Client: My target is the co-chaperone DjlA N-terminal domain-containing protein from Candidatus Sumerlaeota, and my binder is a 64-residue minibinder.

Target sequence: MDNTTRKLVKLLQFTPDQIYHLFCLALCLTWADGAVSQKEGETLTRLGFGLGLSPEDIQALTENAESAIRETSLADVIAFSLASLKKSLTPEQMSGAKEILRFVAKSDREVPPNEKALLELIEELWKD

Starting binder: SMREVIEELIEELEEDEDATPEEVSDQAEYILQLIIQEYGFKGEEFVEDVERLLRIVRRARARQ

A model of the two together, with the target as the first chain:
């Protein structure tokens, strides 16, 4: 993630709850390939650093998101995180969140059709 | 069946030319939850239905 994007994301001042739900969505996007690869884990780590998080915080967020998926389901986590973010993001934060999710989706060599479809729908639903 | 319910909901949303973009988006979010619960996050049916929802939402915005 380039330096200009990282500074812009930091200025958006996401709350801890917003950061948690962004990590949940990011993890779900990578999970959709049937497994989270080492490369996808590195992408989540870079996202956390771009948001100003420590390595310990990144690990805790990732573990909490994984637990939420296992305790409920991928569908429940996606739905809850989308609803929570739609309610809480300002228009500027929403634009930043879309860029963050695009960054995560593009970390794969190819974007699977399911990830592409979901991301495009999320971007459309978050207009307004 | 839930798959039949999902299909009916998509068709009704697609045919509702009077719904505002906001109403269409809210219903699309609901249908997306049903799709994920029924199909998971995989397969042709997930992609096809999500792409249908995307086209429906875009068309509703274009009508304004």
């Amino acid at each position: 993630m380039d330096n200009t994007t990282r500074k812009l994301v930091k200025l958006l001042q996401f709350t801890p709850d917003q950061i948690y739900h962004l990590f949940c969505l990011a993890l779900c996007l990578t999970w959709a390939d049937g497994a989270v690869s080492q490369k996808e884990g590195e992408t989540l780590t870079r996202l956390g650093f771009g948001l100003g998080l420590s390595p310990e915080d990144i690990q805790a967020l990732t573990e909490n998101a994984e637990s939420a998926i296992r305790e409920t389901s991928l569908a429940d986590v996606i739905a809850f995180s989308l609803a929570s973010l739609k309610k809480s993001l300002t228009p500027e934060q929403m634009s930043g969140a879309k860029e963050i999710l695009r960054f995560v989706a593009k970390s794969d060599r190819e974007v699977p059709p399911n990830e592409k479809a979901l991301l495009e729908l999320i971007e459309e639903l978050w207009k307004d | 069946s839930m798959r039949e319910v999902i299909e009916e909901l998509i068709e009704e949303l697609e045919e509702d030319e009077d719904a505002t973009p906001e109403e269409v988006s809210d219903q699309a979010e609901y249908i997306l939850q049903l799709i994920i619960q029924e199909y998971g996050f995989k397969g042709e049916e997930f992609v096809e239905d999500v792409e249908r929802l995307l086209r429906i939402v875009r068309r509703a915005r274009a009508r304004q």

What is the site like?

Consultant: It is mostly helical. Target Leu74, Ile78, Leu118, Leu121 and Leu125 offer nonpolar surface, alongside polar Asn114 and charged Asp76, Lys86 and Glu124. The binder meets it with helices 2 and 3 and the loop between them. All structures and outcomes here are computed predictions, not measurements.

Client: The first step changes binder Ile36 to Val in helix 2 and Phe46 to Asn in helix 3. Ile36 rests against target Ala75 and Ile78, and Phe46 against Asn114. Does this pair strengthen binding?

Consultant: No, predicted binding gets far weaker, and the binder has no reliable placement. Both substitutions remove nonpolar bulk, which may be the cause, but their effects can't be separated. The starting design remains the current lead.

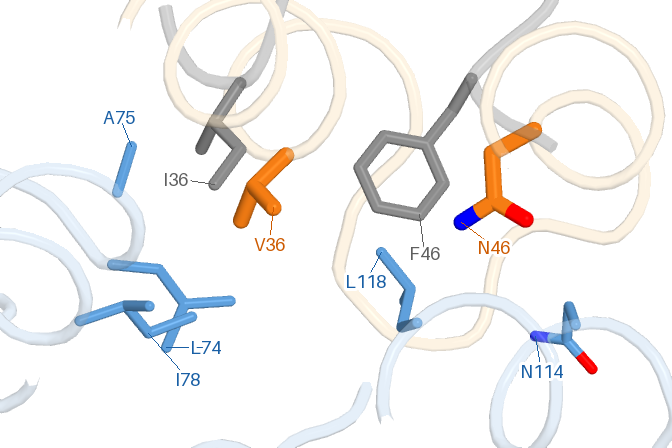
Binder Ile36 to Val and Phe46 to Asn near target Ala75, Ile78 and Asn114, with old side chains gray, new ones orange and target residues blue. The close-ups each come from a single predicted structure, whose polar contacts are dashed; the text counts only contacts that most of the models share.

Client: In helix 3, binder Arg58 lies against target Glu124 and forms a salt bridge with it. Should I expect Arg58 to Lys to leave binding intact, or change it?

Consultant: Expect it to stay intact. Lysine still touches Glu124 without the bridge, suggesting that this charge pair is dispensable. The substitution isn't kept.

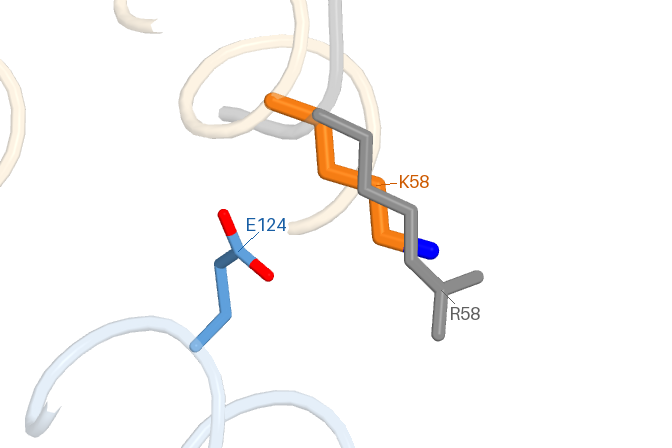
Binder Arg58 to Lys beside target Glu124.

Client: Binder Ser25, in helix 2, only grazes target Leu125. Does Ser25 to Ile undermine what the current lead does well?

Consultant: No, it is predicted to keep pace. Isoleucine makes fuller contact with Leu125, but that apparently adds little, so serine stays.

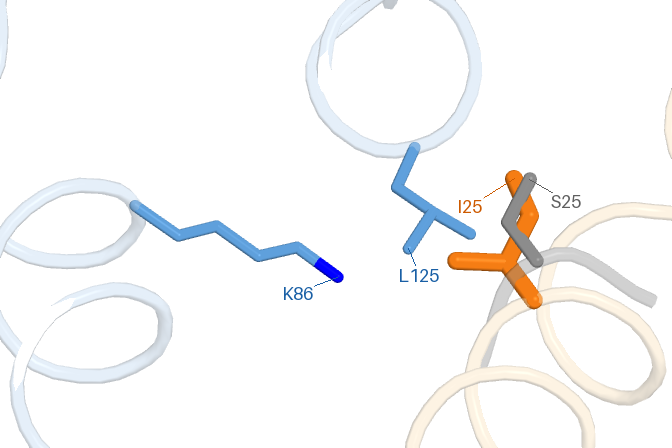
Binder Ser25 to Ile near target Lys86 and Leu125.

Client: Back to binder Arg58 and its bridge to target Glu124. Tell me whether Arg58 to Tyr affects binding.

Consultant: It seems to: predicted binding weakens sharply, with no dependable pose. Since lysine is tolerated, I infer that a flexible, positive side chain suits this acidic neighbor and a bulky ring doesn't. Arginine stays.

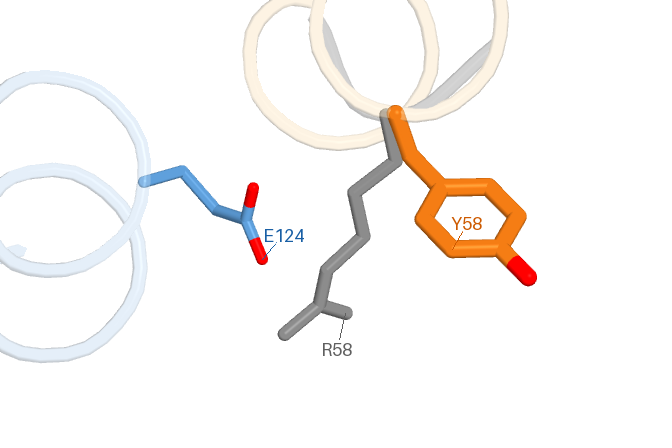
Binder Arg58 to Tyr beside target Glu124.

Client: Binder Gln37, in helix 2, brushes target Ala75 and Asp76. Suppose I say Gln37 to His would impair recognition. True?

Consultant: Not true; modelled recognition stays steady. Histidine touches the same pair just as lightly. Elsewhere, binder Phe41 reaches target Ile78 and binder Lys42 bridges to target Asp33, without evident benefit. The current lead is unchanged.

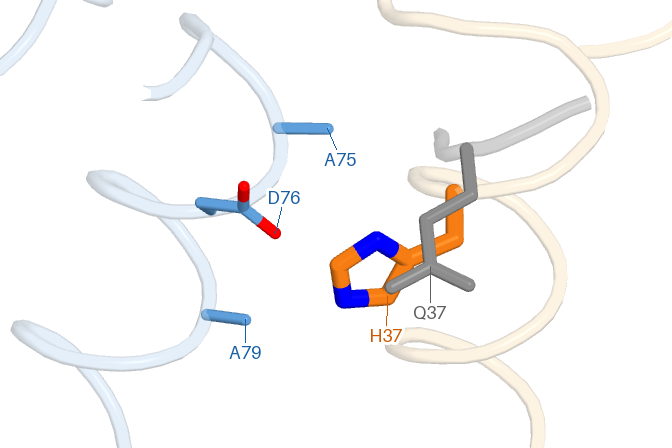
Binder Gln37 to His near target Ala75, Asp76 and Ala79.

Client: In helix 2, binder Leu32 sits against target Leu118 and Leu121, and binder Gln33 against target Ala79. If Leu32 to Val and Gln33 to Arg were the only differences, would binding remain the same?

Consultant: No, it is predicted to decrease. Arg33 keeps Ala79 and adds a salt bridge to target Asp76, but Val32 loses Leu118, and binder Leu53 loses target Leu121. Thinner nonpolar packing may outweigh the bridge, though neither substitution is isolated. Both are dropped.

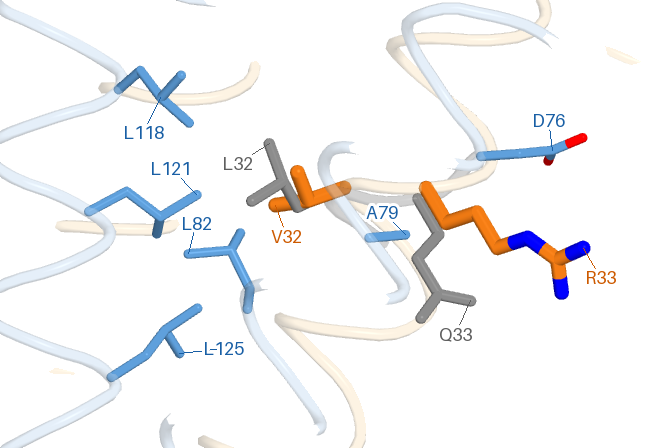
Binder Leu32 to Val and Gln33 to Arg near target Asp76, Ala79, Leu118 and Leu121.

Client: Next come binder Leu32 to Lys, facing those same target leucines, and Glu51 to Met in helix 3, where the glutamate skims target Ala117. Do they strengthen binding?

Consultant: No, computed binding gets much weaker, and no convincing pose emerges. Putting a charge among leucines is the likelier culprit, although Met51 could contribute. Neither is kept.

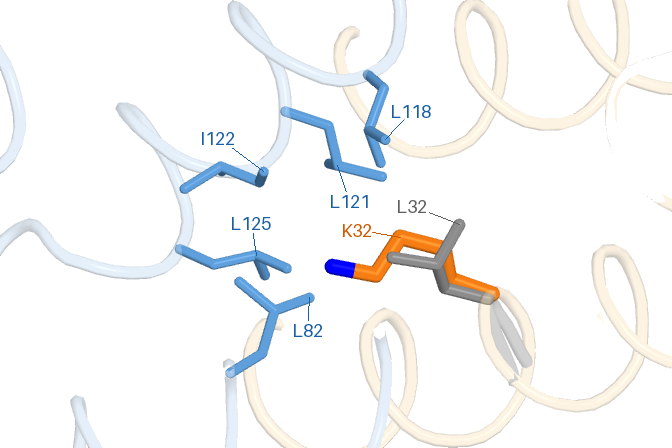
Binder Leu32 to Lys, with the variant laid onto the earlier design's pose, near target Leu118, Leu121 and Leu125.

Client: Binder Glu29, in helix 2, forms a salt bridge with target Lys86 and leans on Leu125. Should I expect Glu29 to Lys to leave binding intact, or change it?

Consultant: Expect a large change for the worse. The binder can't be placed with confidence, plausibly because the new positive charge repels Lys86. Glutamate stays.

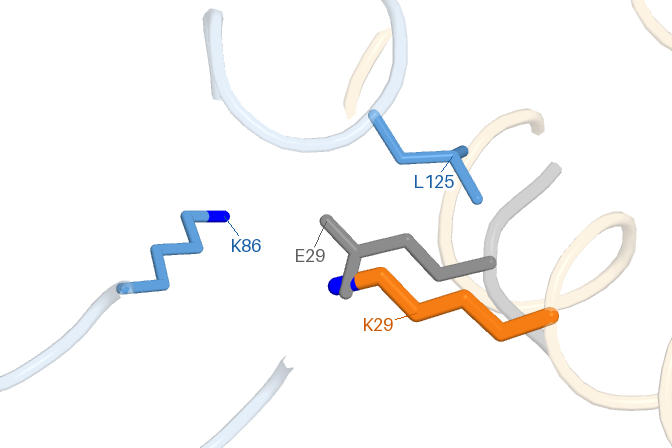
Binder Glu29 to Lys near target Lys86 and Leu125.

Client: Does binder Ile36 to Tyr, at the contact with target Ala75 and Ile78, undermine the current lead?

Consultant: Yes, severely, in the prediction. There is no trustworthy pose to inspect, but a large ring with a hydroxyl probably fits poorly in this nonpolar spot. Isoleucine is retained.

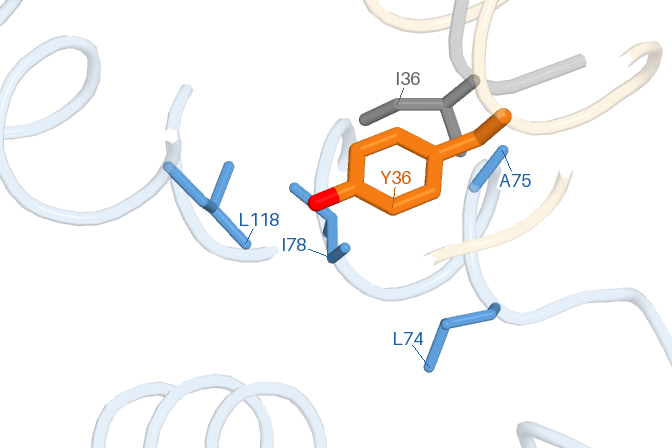
Binder Ile36 to Tyr near target Leu74, Ala75 and Ile78.

Client: Tell me whether binder Glu29 to Ser affects binding, given the glutamate's contacts with target Lys86 and Leu125.

Consultant: It doesn't appear to in the model. Serine gives up the bridge and hardly reaches Leu125, while binder Lys42 gains a bridge to target Asp33. That suggests lysine's problem at position 29 goes beyond losing the glutamate. Serine isn't adopted.

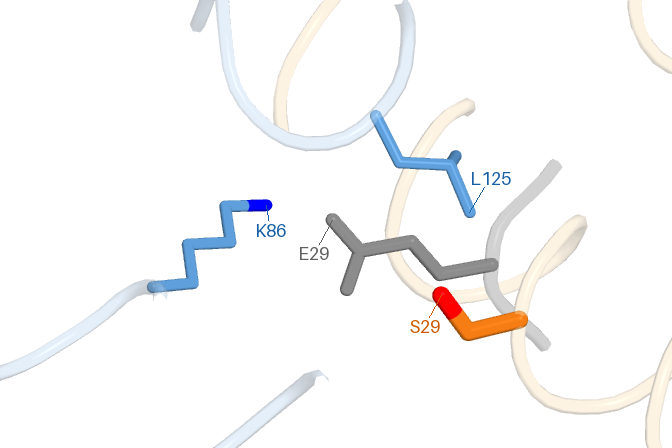
Binder Glu29 to Ser near target Lys86 and Leu125.

Client: Binder Phe46 rests on target Asn114. Is it true that Phe46 to His would impair recognition?

Consultant: True, predicted recognition is badly impaired, leaving no settled pose. Histidine keeps a ring but is smaller and more polar, so phenylalanine's nonpolar bulk may support the interface or the binder's own fold. That also fits the earlier pair containing Asn46. Phenylalanine stays.

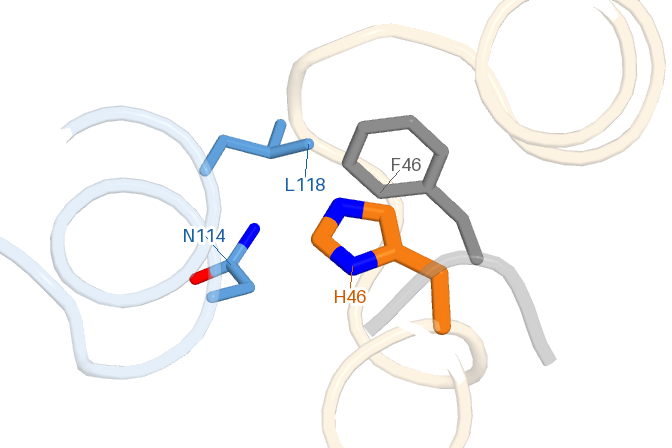
Binder Phe46 to His near target Asn114 and Leu118.

Client: In the binder's loop, Phe41 touches target Leu29, Ala32, Leu74, Asn114, Glu115 and Leu118, with a backbone hydrogen bond to Asn114. Its neighbor Lys42 just reaches Ala32. With only Phe41 to Glu and Lys42 to Phe, would binding remain the same?

Consultant: No, modelled binding decreases. Glu41 makes no lasting target contact. Phe42 takes over Leu74 and Asn114, including the hydrogen bond, and binder Phe46 gains Leu118. The loop seems to supply a replacement ring that only partly compensates. The pair is discarded.

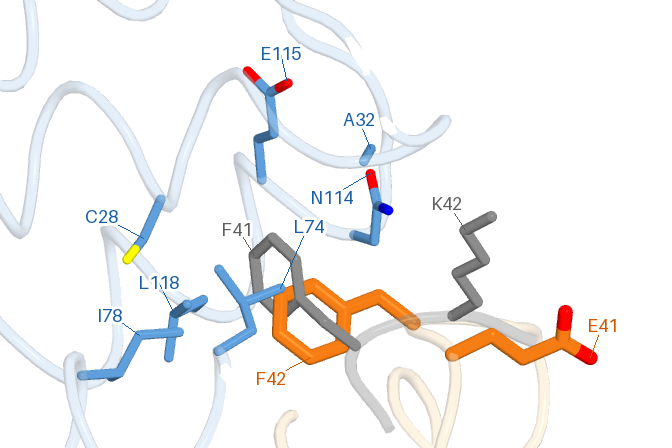
Binder Phe41 to Glu and Lys42 to Phe near target Ala32, Leu74, Asn114 and Leu118.

Client: This step combines binder Gln33 to Lys, where glutamine touches target Ala79, with Arg58 to Lys, where arginine bridges to target Glu124. Does it strengthen binding?

Consultant: Yes, it strengthens predicted binding. Lys33 keeps Ala79 and forms a salt bridge with target Asp76, while Lys58 touches Glu124 without a bridge. Because Arg58 to Lys alone changes little, the gain probably comes from Lys33. Both enter the current lead.

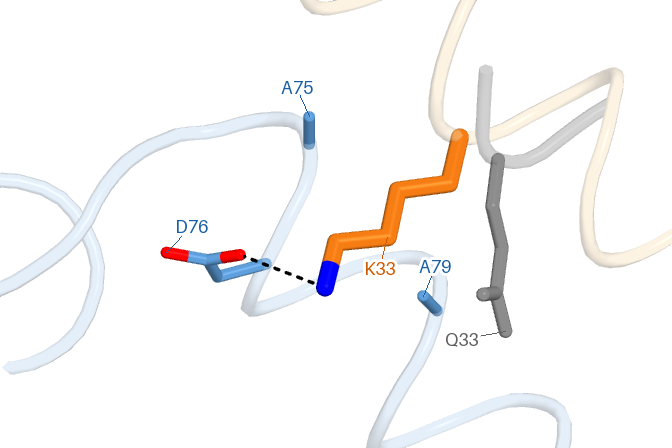
Binder Gln33 to Lys near target Ala75, Asp76 and Ala79.

Client: In this lead, binder Phe41 contacts target Leu29, Leu74, Asn114, Glu115 and Leu118. Should I expect Phe41 to Met to leave binding intact, or change it?

Consultant: Expect a change for the better. Methionine keeps Leu74, Leu118 and the backbone hydrogen bond to Asn114. The reduced contacts don't explain the gain, though a flexible nonpolar chain may settle in more easily. Met41 is carried forward.

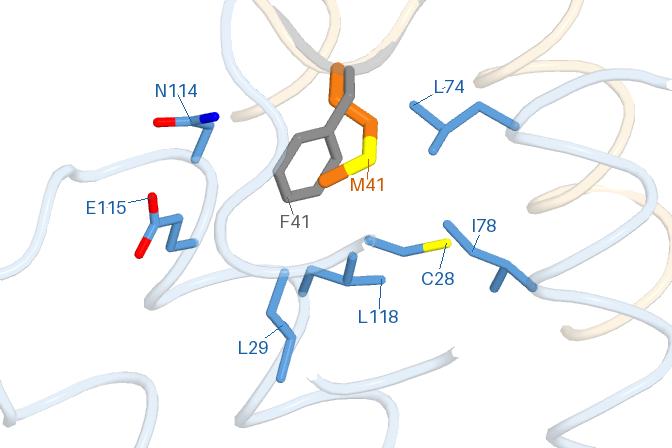
Binder Phe41 to Met near target Leu74, Ile78, Asn114 and Leu118.

Client: Binder Glu29 still meets target Lys86 and Leu125, and Met41 has the contacts you just named. Do Glu29 to Val and Met41 to Glu together undermine the current lead?

Consultant: Yes, they are predicted to, and neither is kept. Val29 touches target Ala79 and Leu125, while Glu41 retains Leu74 and the hydrogen bond but loses Leu118. Binder Asp26, Lys33 and Ile36 also lose their links to target Lys86, Ala79 and Ile78, respectively. I suspect the charge in a nonpolar site, but both steps with Glu41 include a second substitution.

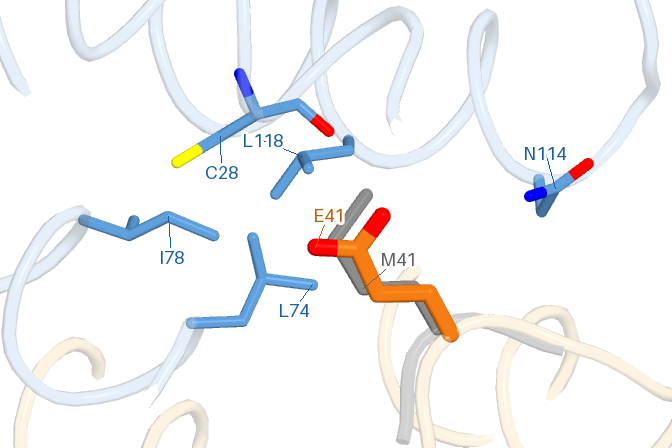
Binder Met41 to Glu near target Leu74, Ile78, Asn114 and Leu118.

Client: Tell me whether binder Glu29 to Ile affects binding, again replacing the residue that bridges to target Lys86 and touches Leu125.

Consultant: It seems to: predicted binding improves. Isoleucine nestles against target Ala79, Leu82 and Leu125. Binder Arg61 gains a hydrogen bond to the Leu125 backbone, while binder Met41 loses target Leu118. Covering this nonpolar patch is apparently worth more than the salt bridge. Ile29 joins the current lead.

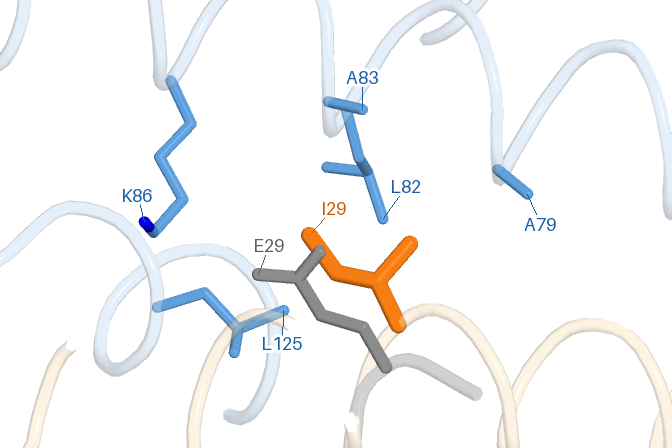
Binder Glu29 to Ile near target Ala79, Leu82, Lys86 and Leu125.

Client: With binder Ile29 against target Ala79, Leu82 and Leu125, suppose I say Ile29 to Tyr would impair recognition. True?

Consultant: True, computed recognition is greatly impaired. Tyrosine keeps Leu82 and Leu125 but loses Ala79. Binder Asp26 loses its bridge to target Lys86, binder Arg61 loses its bond to Leu125, and binder Met41 trades target Ile78 for Leu118. The ring is probably too large and shifts the binder. Isoleucine stays.

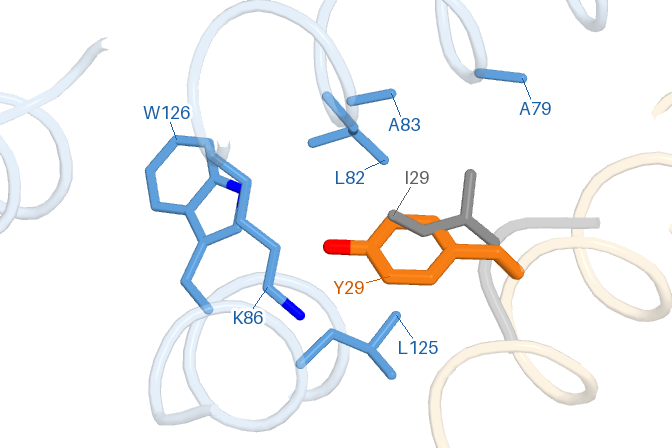
Binder Ile29 to Tyr near target Ala79, Leu82, Lys86 and Leu125.

Client: Which design comes out best overall?

Consultant: The one carrying Glu29 to Ile, Gln33 to Lys, Phe41 to Met and Arg58 to Lys. It is predicted to bind far better than the start, and its interface is modelled with confidence.

Final binder: SMREVIEELIEELEEDEDATPEEVSDQAIYILKLIIQEYGMKGEEFVEDVERLLRIVKRARARQ

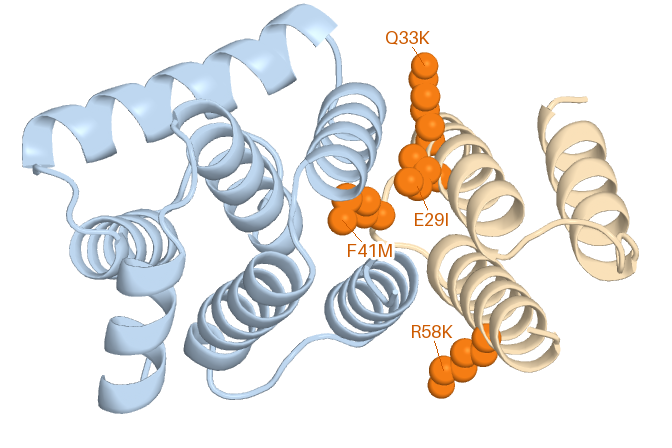
The whole final complex, with the target pale blue, the binder pale orange and side chains that differ from the start as orange spheres.

Client: So what does this target want from a binder?

Consultant: The predictions favor medium-sized nonpolar side chains along binder helix 2: Ile29 against target Ala79, Leu82 and Leu125, Leu32 against target Leu118 and Leu121, and Ile36 against target Ala75 and Ile78. They favor methionine at loop position 41, touching target Leu74 with a backbone hydrogen bond to Asn114, and phenylalanine at 46.

Around that core, they favor lysine at binder position 33, paired with target Asp76, and accept arginine or lysine at 58, beside target Glu124. Binder Asp26, Val50, Leu54 and Arg61 also contribute contacts, though no step tests them.

They disfavor tyrosine at binder positions 29, 36 and 58, lysine at 29 and histidine at 46. Less certainly, because the evidence comes from paired substitutions, they disfavor a charge at 32 or 41 and a shorter side chain at 32 or 36.